Minibinder design notes: the winged-helix domain of Ribonuclease R

The target is a Ribonuclease R winged-helix domain-containing protein from Bacillales; the sequence used may be one domain of a longer protein. Ribonuclease R is an enzyme that degrades RNA. Everything here, structures and outcomes alike, is computed; nothing has been measured, and no statement about binding is an experimental finding.

Target sequence: MHGDFQNNFIRTHLLYHANQQAISAREILEEVNSHGYNVTEEKIEKQLSHLAAENFLSTADSSYMITDSGKKELESVQKHLKPLYEEVGRN
Starting binder, 90 residues: MTEEEKEDLELIEEYEKEVDEEAEKLFKKYADEAPTDVQKSFILLFLFVRAYKKLLKKVKSKKIKKAIKKERKRLIKIRGFLVKLALKNQ

This is the structural model for those sequences.
């Protein structure tokens, strides 16, 4: 299984939670891993920093808040996943 | 490495190659919109879960079967969240 494959799901998960409230790697670690990712806090921090570099999150003192661009990205992901689920997910 | 394990690993490689090929076909069907990496990853997730179910019926090594079961169970958890996300229209 490729690590890059999983990173897209992790970043989507992070955007989802940041849309609800500001998050940090430490605070969200247990929640992320409850879905089966089995990743370290350092891996999550790396993904959060990548999202901030893409302007999908803004950061202050290791706390990350979703931006308007991040909200549009999350909505785009949701929109594109729905027809894919209908194509492959019923089997 | 035993001959049984070698055969099982070769079978896994074959199934994963078939997953990659099928995912590429489905990705091209939907690839006219961004984000393309997430779309391909989502397709791969569903196809791997399906392929690993078939592999569990064919692999012989107990060690390899246990690893496939663990990985498939993990992917199903990830899938559960992403399905909920995909069905939550805004």
């Amino acid at each position: 299984m490729h690590g890059d494959f999983q990173n897209n799901f992790i970043r989507t998960h992070l955007l989802y939670h940041a849309n609800q409230q500001a998050i940090s790697a430490r605070e969200i670690l247990e929640e992320v891993n409850s879905h089966g990712y089995n990743v370290t806090e350092e891996k999550i921090e790396k993904q959060l920093s990548h999202l901030a570099a893409e302007n999908f999150l803004s950061t202050a003192d290791s706390s990350y808040m979703i931006t308007d661009s991040g909200k549009k990205e999350l909505e785009s992901v949701q929109k594109h996943l729905k027809p894919l689920y209908e194509e492959v997910g019923r089997n | 490495m035993t001959e049984e394990e070698k055969e099982d690993l070769e079978l896994i490689e074959e199934y994963e190659k078939e997953v990659d090929e099928e995912a590429e076909k489905l990705f091209k069907k939907y690839a006219d919109e961004a984000p393309t990496d997430v779309q391909k990853s989502f397709i791969l997730l569903f196809l791997f879960v399906r392929a690993y179910k078939k592999l569990l019926k064919k692999v012989k090594s107990k060690k390899i079967k246990k690893a496939i079961k663990k990985e498939r169970k993990r992917l199903i958890k990830i899938r559960g969240f992403l399905v909920k996300l995909a069905l939550k229209n805004q």

The site is built from two stretches of target helix and a turn. The first helix offers F5, Q6, N8, F9, T12, H13 and Y16. The last helix offers S76, V77, Q78, H80, L81, L84, Y85, E87 and V88. The turn around H35, G36 and Y37 closes one side, and M1 and H2 sit at the chain's start. The surface is mostly greasy and aromatic, with histidines and a few polar groups around it.

The starting binder has three helices. On helix 1, K29 forms a salt bridge with the target's E87, and Y30 rests on L84 and E87. Helix 2 runs F42, L45 and F46 along the target's F5, F9, L81, L84, Y85 and V88. Helix 3 brings R74 to Q6 and G36, I78 to F9 and Y37, and F81 into a group formed by H13, Y16 and H35. Each design below changes the running best, which at the outset is this starting binder.

1. The mutations are L44Y/I78A. L44, on helix 2, lies against the target's F5. I78, on helix 3, touches F9 and Y37 and shares a backbone-to-backbone H-bond with the target's H35. Quick pass on L44Y/I78A: the pair is predicted to hurt binding, and the running best stays as it was. Y44 keeps F5, and A78 still reaches F9 and Y37 but without the backbone H-bond. A likely contributor is size, since alanine covers less greasy surface than isoleucine, though the two mutations are not separated.

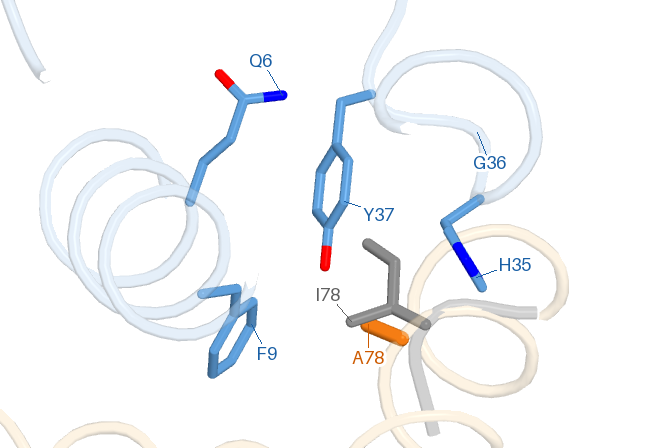
Close-up of I78A, with the old side chain in gray, the new one in orange and the target's Q6, F9, H35, G36 and Y37 in blue. Each close-up shows one of several predicted models, with close polar atoms joined by dashes; the description keeps to bonds found in a majority of the models.

2. The mutations are V38H/L45M/R74N. V38 touches the target's N8 and V77, and L45 lies on F5 and F9. R74, on helix 3, H-bonds to Q6 and to the backbone of G36. The thing to know about V38H/L45M/R74N is that the set is predicted to weaken the interaction with the target, so it is not carried forward. H38 keeps only V77, M45 keeps only F9, and N74 still touches G36 but makes neither H-bond. The shorter, uncharged asparagine probably cannot do arginine's work here, but the other two changes may share the cost.

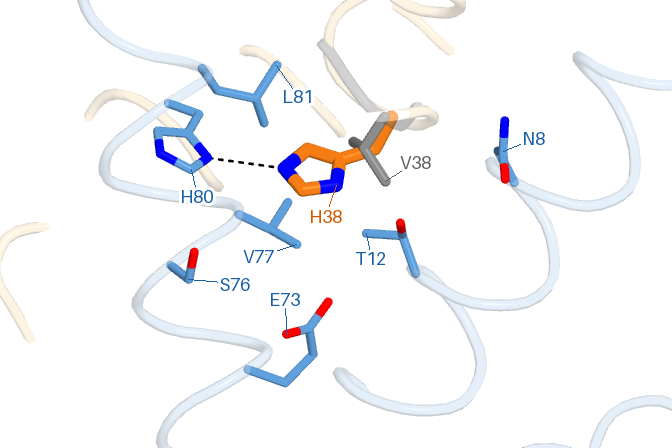
Close-up of V38H with the target's N8, T12, E73, S76, V77, H80 and L81.

3. The mutations are F81Y/L85E, both on helix 3. F81 sits among the target's H13, Y16 and H35, while L85 lies against Q78. With F81Y/L85E introduced, the predicted affinity of the binder for the target falls, and the running best is kept. Y81 holds on to H35 alone. E85 picks up an H-bond to H13, contact with Y16 and a backbone H-bond to Q78, yet those gains do not rescue the design. One plausible reason is that tyrosine's added hydroxyl suits this aromatic spot less well than plain phenylalanine. F42 also loses L84 and Y85, and the pair cannot be pulled apart.

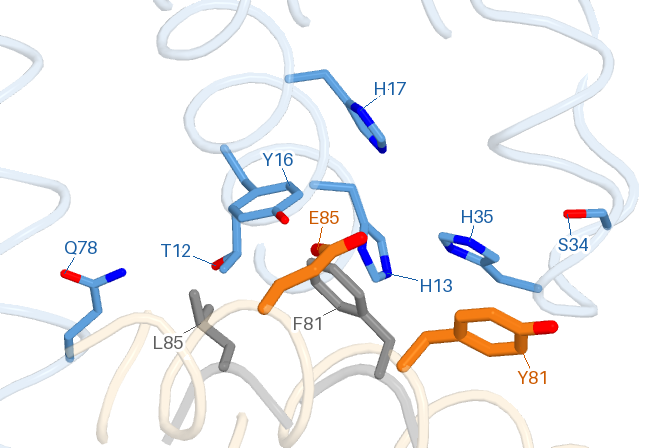
Close-up of F81Y and L85E with the target's T12, H13, Y16, H17, S34, H35 and Q78.

4. The mutations are E33D/A34R, in the loop between helices 1 and 2. E33 H-bonds to the target's H80; A34 has no lasting contact. From what the model says, E33D/A34R likely has no effect on binding, and the running best stays in place. Neither D33 nor R34 settles against the target. Aspartate is shorter than glutamate, which may be why the H-bond to H80 goes, and its loss appears to cost little.

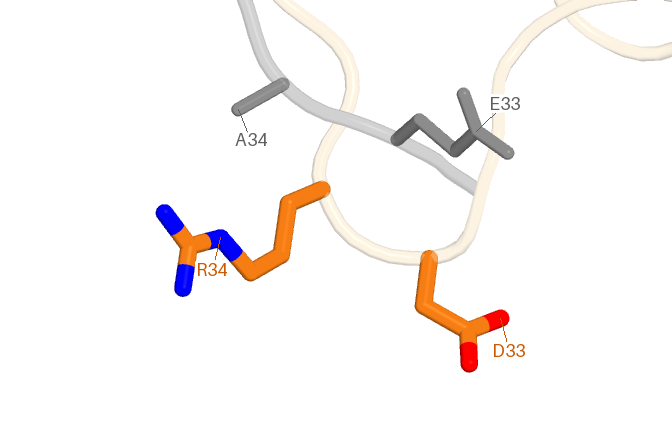
Close-up of E33D and A34R, with the old binder laid onto the new pose and no target residue close enough to be drawn.

5. The mutations are P35H/I78M/V83T. P35, in the same loop, has no lasting target contact. I78 touches the target's F9 and Y37 and has its backbone H-bond with H35, and V83 lies against Y85. The verdict on P35H/I78M/V83T is improved binding, as predicted, and all three are carried into the new running best. The binder's H35 now H-bonds to S76 and rests on S76, V77 and H80. M78 keeps the old contacts and adds Q6, and T83 keeps Y85. Elsewhere D32 gains an H-bond to H80, while V38 gives up N8 and V77. The likeliest gain is at position 35, where histidine has a polar ring that proline lacks, but no single mutation can be credited.

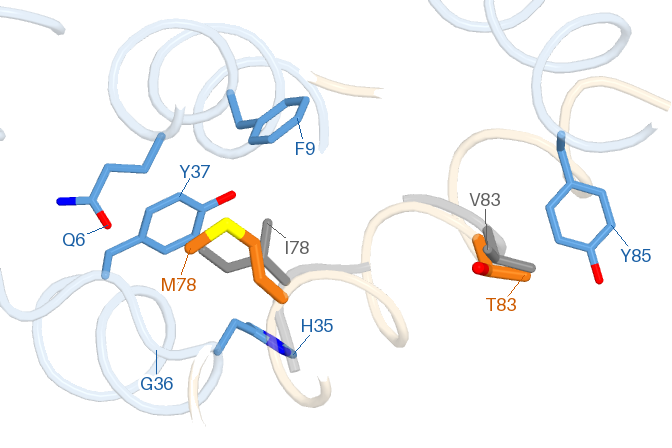
Close-up of I78M and V83T with the target's Q6, F9, H35, G36, Y37 and Y85.

6. The mutations are F81L/A86P, both on helix 3. F81 sits among the target's H13, Y16 and H35, and A86 touches L81. If you make F81L/A86P in this binder, predicted binding to the target goes down by a large margin, and the running best is unchanged. L81 ends up on G36 and Y37 instead. P86 leaves L81 for T12, H13 and Y16, with a backbone H-bond to Q78. Proline tends to disrupt a helix, which may explain contacts moving this far, though F81L could contribute too.

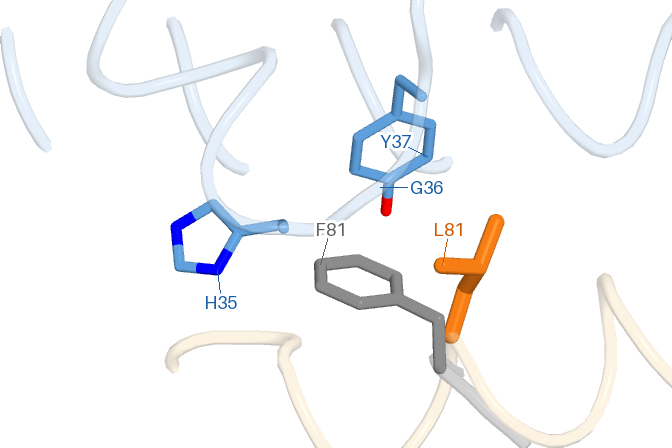
Close-up of F81L, with the old binder laid onto the new pose, and the target's H35, G36 and Y37.

7. The mutations are H35F/K77L/Q90E. The binder's H35 H-bonds to S76 and covers S76, V77 and H80. K77 lies along the target's H35, and Q90 touches nothing lasting. Quick pass on H35F/K77L/Q90E: the set is predicted to be binding-neutral, and the running best stays. F35 keeps all three neighbors but loses the H-bond, L77 keeps the target's H35 and adds G36, and E90 remains free. An aromatic ring at 35 may matter as much as the H-bond, unless L77 is making up the difference.

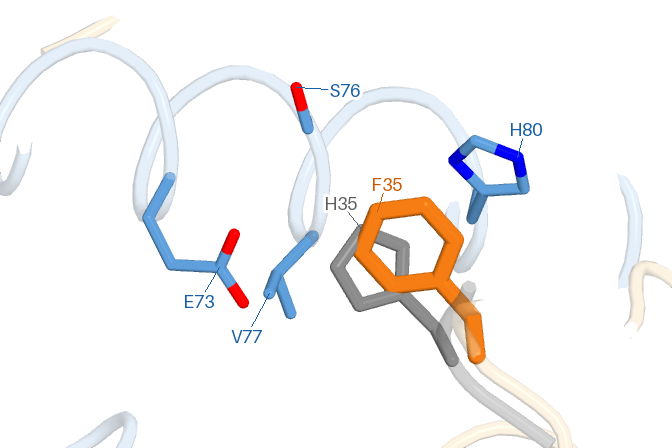
Close-up of H35F with the target's E73, S76, V77 and H80.

8. The mutations are E16L/F42W. E16, on helix 1, makes only a slight contact with the target's M1 and H2. F42, in the middle of helix 2, covers F9, L81, L84 and Y85. The thing to know about E16L/F42W is that the pair is predicted to weaken the interaction with the target severely, and it is dropped. L16 loses its faint contact, while W42 touches the same four residues as before. R50 also loses an H-bond to the backbone of V88. Tryptophan's extra bulk may be hard to fit, but the contacts do not account for so large a fall.

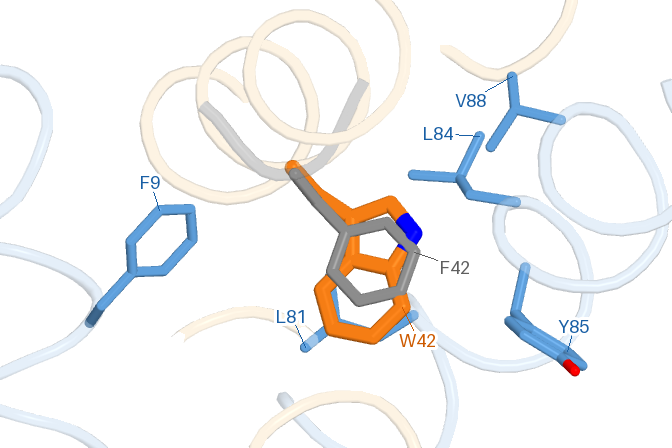
Close-up of F42W with the target's F9, L81, L84, Y85 and V88.

9. The mutations are Q39N/Q90M. Q39, near the start of helix 2, touches the target's L84, and Q90, at the tail, touches nothing lasting. With Q39N/Q90M introduced, the predicted affinity of the binder for the target falls, and the running best is kept. N39 still meets L84, and M90 finds Y16. In exchange, V38 loses F9 and L85 loses Y16. Asparagine is shorter than glutamine and just as polar, so it probably offers L84 less, but the contacts explain this result only in part.

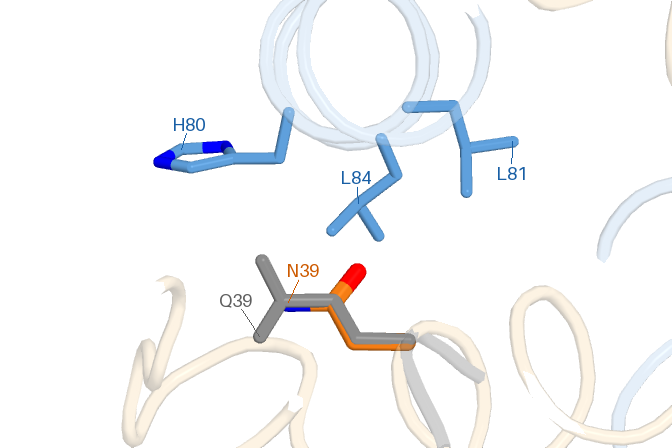
Close-up of Q39N with the target's H80, L81 and L84.

10. The mutations are F48L/E71W/R74F. F48 lies on the target's H2 and F5, and E71 grazes M1. R74 H-bonds to Q6 and to the backbone of G36. From what the model says, F48L/E71W/R74F likely diminishes binding, and the running best stands. L48 keeps both neighbors and W71 gains M1, H2 and F5. F74 touches G36 and Y37 but has no H-bonds. Phenylalanine's side chain cannot replace arginine's polar contacts, which is the likeliest cost, although the three mutations are not isolated.

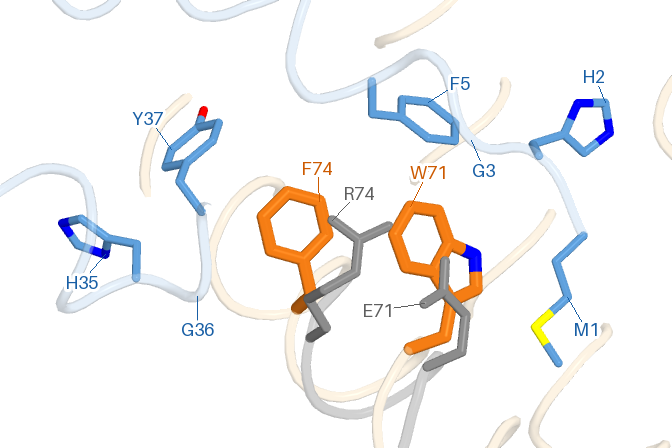
Close-up of E71W and R74F with the target's M1, H2, G3, F5, H35, G36 and Y37.

11. The mutations are E16S/D20K/F42L. E16 and D20, on helix 1, only graze the target's chain start, E16 at M1 and H2 and D20 at H2. F42 covers F9, L81, L84 and Y85. The verdict on E16S/D20K/F42L is reduced binding, by prediction, and none of it is kept. S16 and K20 have no lasting contact, and L42 holds L81, L84 and Y85 but gives up F9. Leucine is smaller than phenylalanine and not aromatic, so it probably fills this spot less fully; the helix 1 changes may also count.

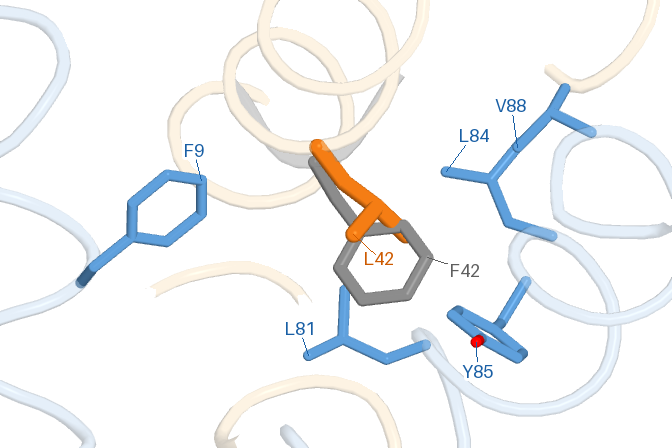
Close-up of F42L with the target's F9, L81, L84, Y85 and V88.

12. The mutations are E33D/F48V/M78I. E33 now has no lasting contact, and F48 lies on the target's H2 and F5. M78 touches Q6, F9 and Y37 and has the backbone H-bond with H35. If you make E33D/F48V/M78I in this binder, predicted binding to the target stays put, and so does the running best. D33 is still free, V48 keeps only H2, and I78 keeps F9 and Y37 but loses Q6 and the backbone H-bond. Greasy side chains replace greasy ones at 48 and 78, which may be why the losses are tolerated.

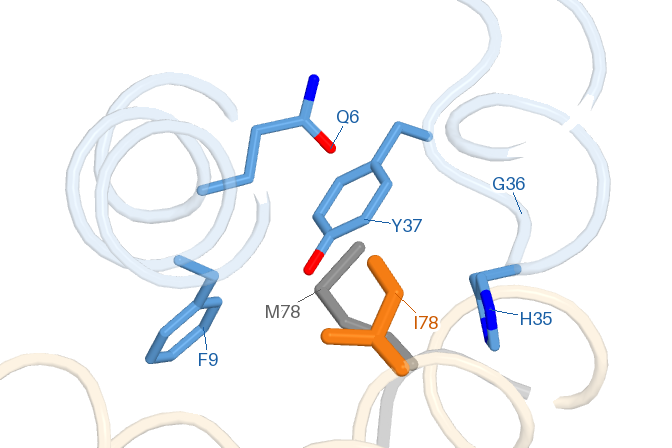
Close-up of M78I with the target's Q6, F9, H35, G36 and Y37.

13. The mutations are D32S/F48L. D32, in the loop after helix 1, H-bonds to the target's H80 and rests against it. F48 lies on H2 and F5. Quick pass on D32S/F48L: the pair is predicted to help binding, and both mutations join the running best. S32 keeps the H-bond to H80, L48 keeps H2 and F5, and K88 newly touches Q78. Serine can hold the H-bond without aspartate's charge, but the contacts hardly change and do not really explain the gain.

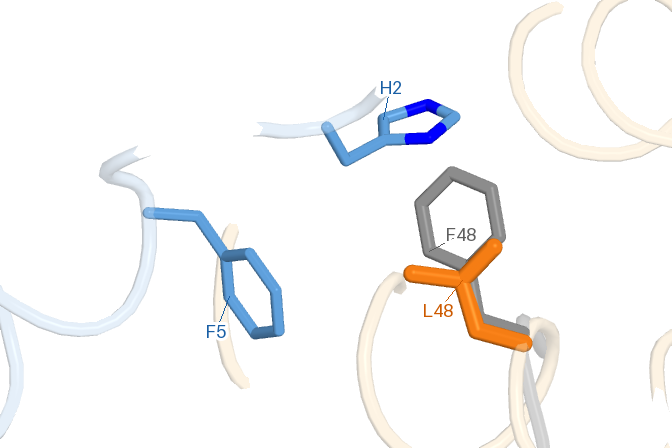
Close-up of F48L with the target's H2 and F5.

14. The mutations are L26I/Q39M/L82M. L26, on helix 1, lies on the target's V88; Q39 touches L84; L82, on helix 3, lies on F9. The thing to know about L26I/Q39M/L82M is that the set is predicted to strengthen the interaction with the target, and all three are carried forward. I26 and M82 keep their neighbors, while M39 holds L84 and adds H80. K29 regains its salt bridge with E87, and Y30 reaches P83 and L84. Methionine, being nonpolar, probably suits L84 better than glutamine does, though the credit belongs to the set.

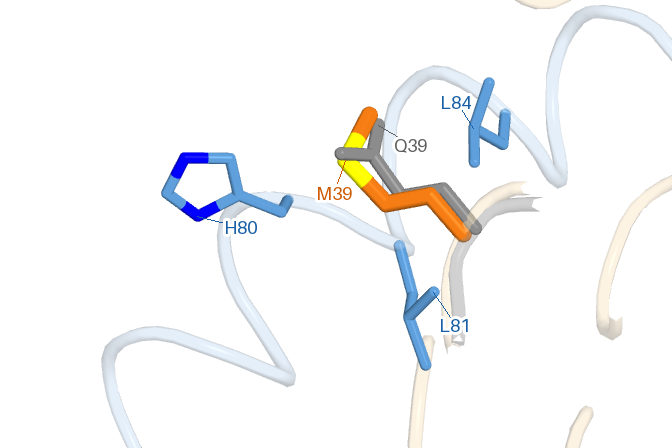
Close-up of Q39M with the target's H80, L81 and L84.

15. The mutations are F42W/R50T. F42 now covers the target's L81, L84, Y85 and V88, and R50, farther along helix 2, lies against N91. With F42W/R50T introduced, the predicted affinity of the binder for the target falls, and the running best remains. W42 gains F9 and an H-bond to the backbone of L81 but loses V88, and T50 only just meets N91. Tryptophan's added contacts do not pay off here, perhaps because of its bulk, and the shorter threonine may add to the loss.

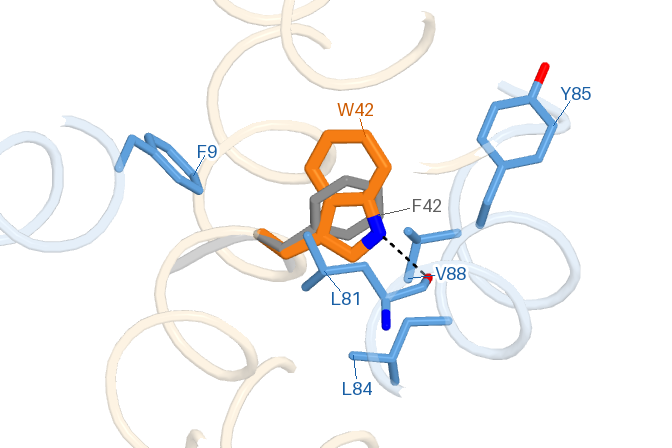
Close-up of F42W with the target's F9, L81, L84, Y85 and V88.

16. The mutations are F46M/F81L. F46, on helix 2, lies on the target's Y85, V88 and G89. F81 sits among H13, Y16 and H35. From what the model says, F46M/F81L likely diminishes binding, and the running best is kept. M46 loses Y85, and L81 loses Y16. Each mutation removes an aromatic ring that had been touching a tyrosine, which is a reasonable explanation, though the share of each is unknown.

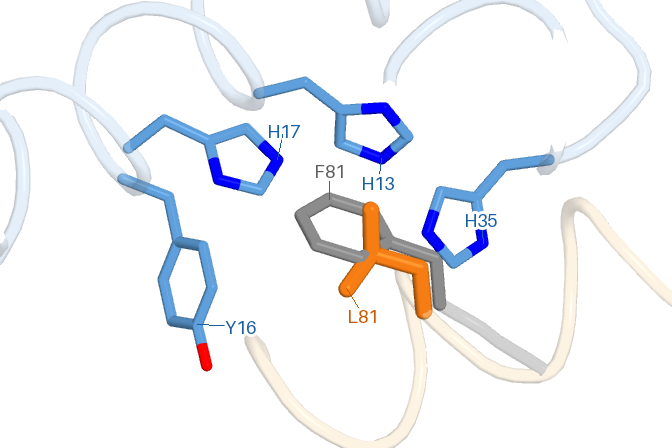
Close-up of F81L with the target's H13, Y16, H17 and H35.

17. The mutations are L45Y/F81D/N89L. L45 lies on the target's F5 and F9, F81 sits among H13, Y16 and H35, and N89, at the tail, has no lasting contact. The verdict on L45Y/F81D/N89L is much reduced binding, again as a prediction, and the running best is untouched. Y45 loses F9. D81 H-bonds to H13 and Y37 and still touches H35, and L89 makes a backbone H-bond to Y16. A small charged side chain is probably a poor substitute for phenylalanine's ring, even with new H-bonds, but L45Y may share the blame.

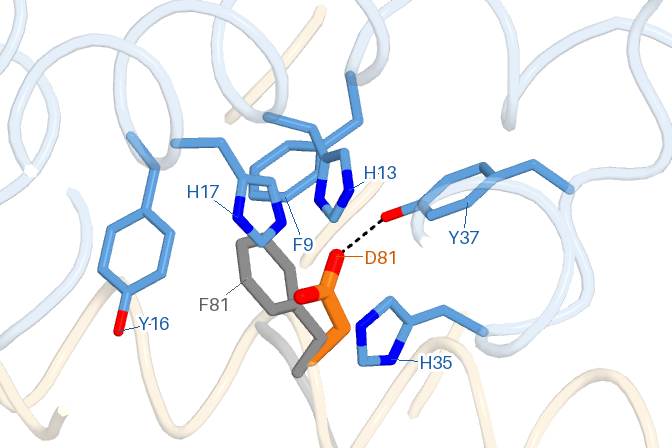
Close-up of F81D with the target's F9, H13, Y16, H17, H35 and Y37.

18. The mutations are H35K/M39P/L48K. The binder's H35 H-bonds to S76 and covers S76, V77 and H80. M39 lies on H80 and L84, and L48 on H2 and F5. If you make H35K/M39P/L48K in this binder, predicted binding to the target goes down sharply, and the running best stays. K35 makes no lasting contact, P39 has only a loose hold on H80, L81 and L84, and K48 just reaches M1. K29 also loses its salt bridge with E87. Lysine's charge is a likely poor match for the greasy contact at 48, but all three positions lose their grip at once.

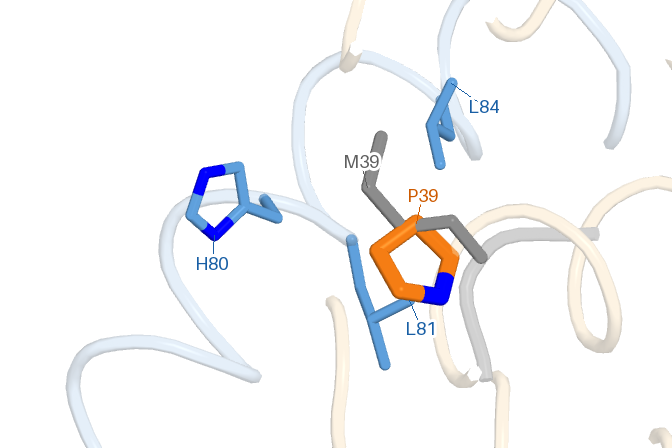
Close-up of M39P with the target's H80, L81 and L84.

The running best after the last design is the one reached in design 14. It carries L26I, D32S, P35H, Q39M, F48L, I78M, L82M and V83T, and it is predicted to bind far better than the starting binder, with a confidently modeled interface.

Final binder: MTEEEKEDLELIEEYEKEVDEEAEKIFKKYASEAHTDVMKSFILLFLLVRAYKKLLKKVKSKKIKKAIKKERKRLIKMRGFMTKLALKNQ

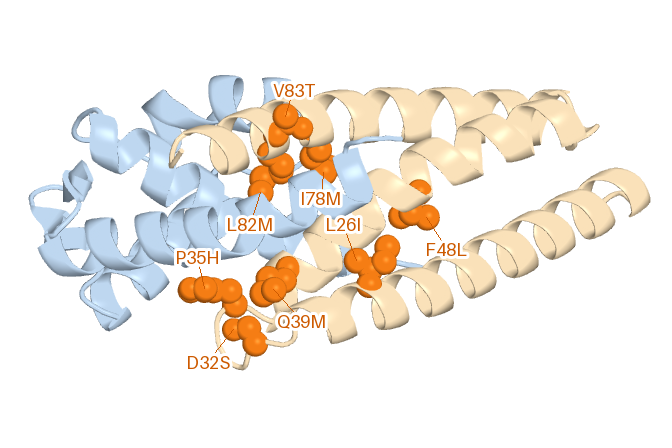
The whole final complex, with the target in pale blue, the binder in pale orange and the side chains that differ from the start as orange spheres.

What this target wants from a binder, as far as the predictions go, is a greasy, well-fitted core with a few polar contacts around it. Phenylalanine is favored at 42, against L81, L84, Y85 and V88: tryptophan and leucine there appear only in designs that fall. Phenylalanine is also favored at 81, beside H13, Y16 and H35, where tyrosine, leucine and aspartate all come with losses. Every one of those mutations had company, so the pattern is suggestive, not proven. F46 and L45 are less tested, but the changes tried there also sit in weaker designs.

Around that core, position 39 favors a nonpolar, flexible side chain such as methionine against H80 and L84. Position 78 favors methionine or isoleucine over alanine, and position 48 accepts phenylalanine, leucine or valine but probably not lysine. At 35 an aromatic ring over S76, V77 and H80 looks useful, with histidine adding an H-bond to S76. R74 is worth keeping for its H-bonds to Q6 and G36, since both replacements come in weaker designs. K29 and Y30, at E87, were never changed, so their value is inferred from contacts alone.

The predictions advise against proline within the helices, as both designs that tried it fall far, and against placing charge in the greasy core. Loop positions 33 and 34 seem tolerant and offer little to gain. A final caution is that new contacts are not enough: several designs gain H-bonds or neighbors and are still predicted to bind less well.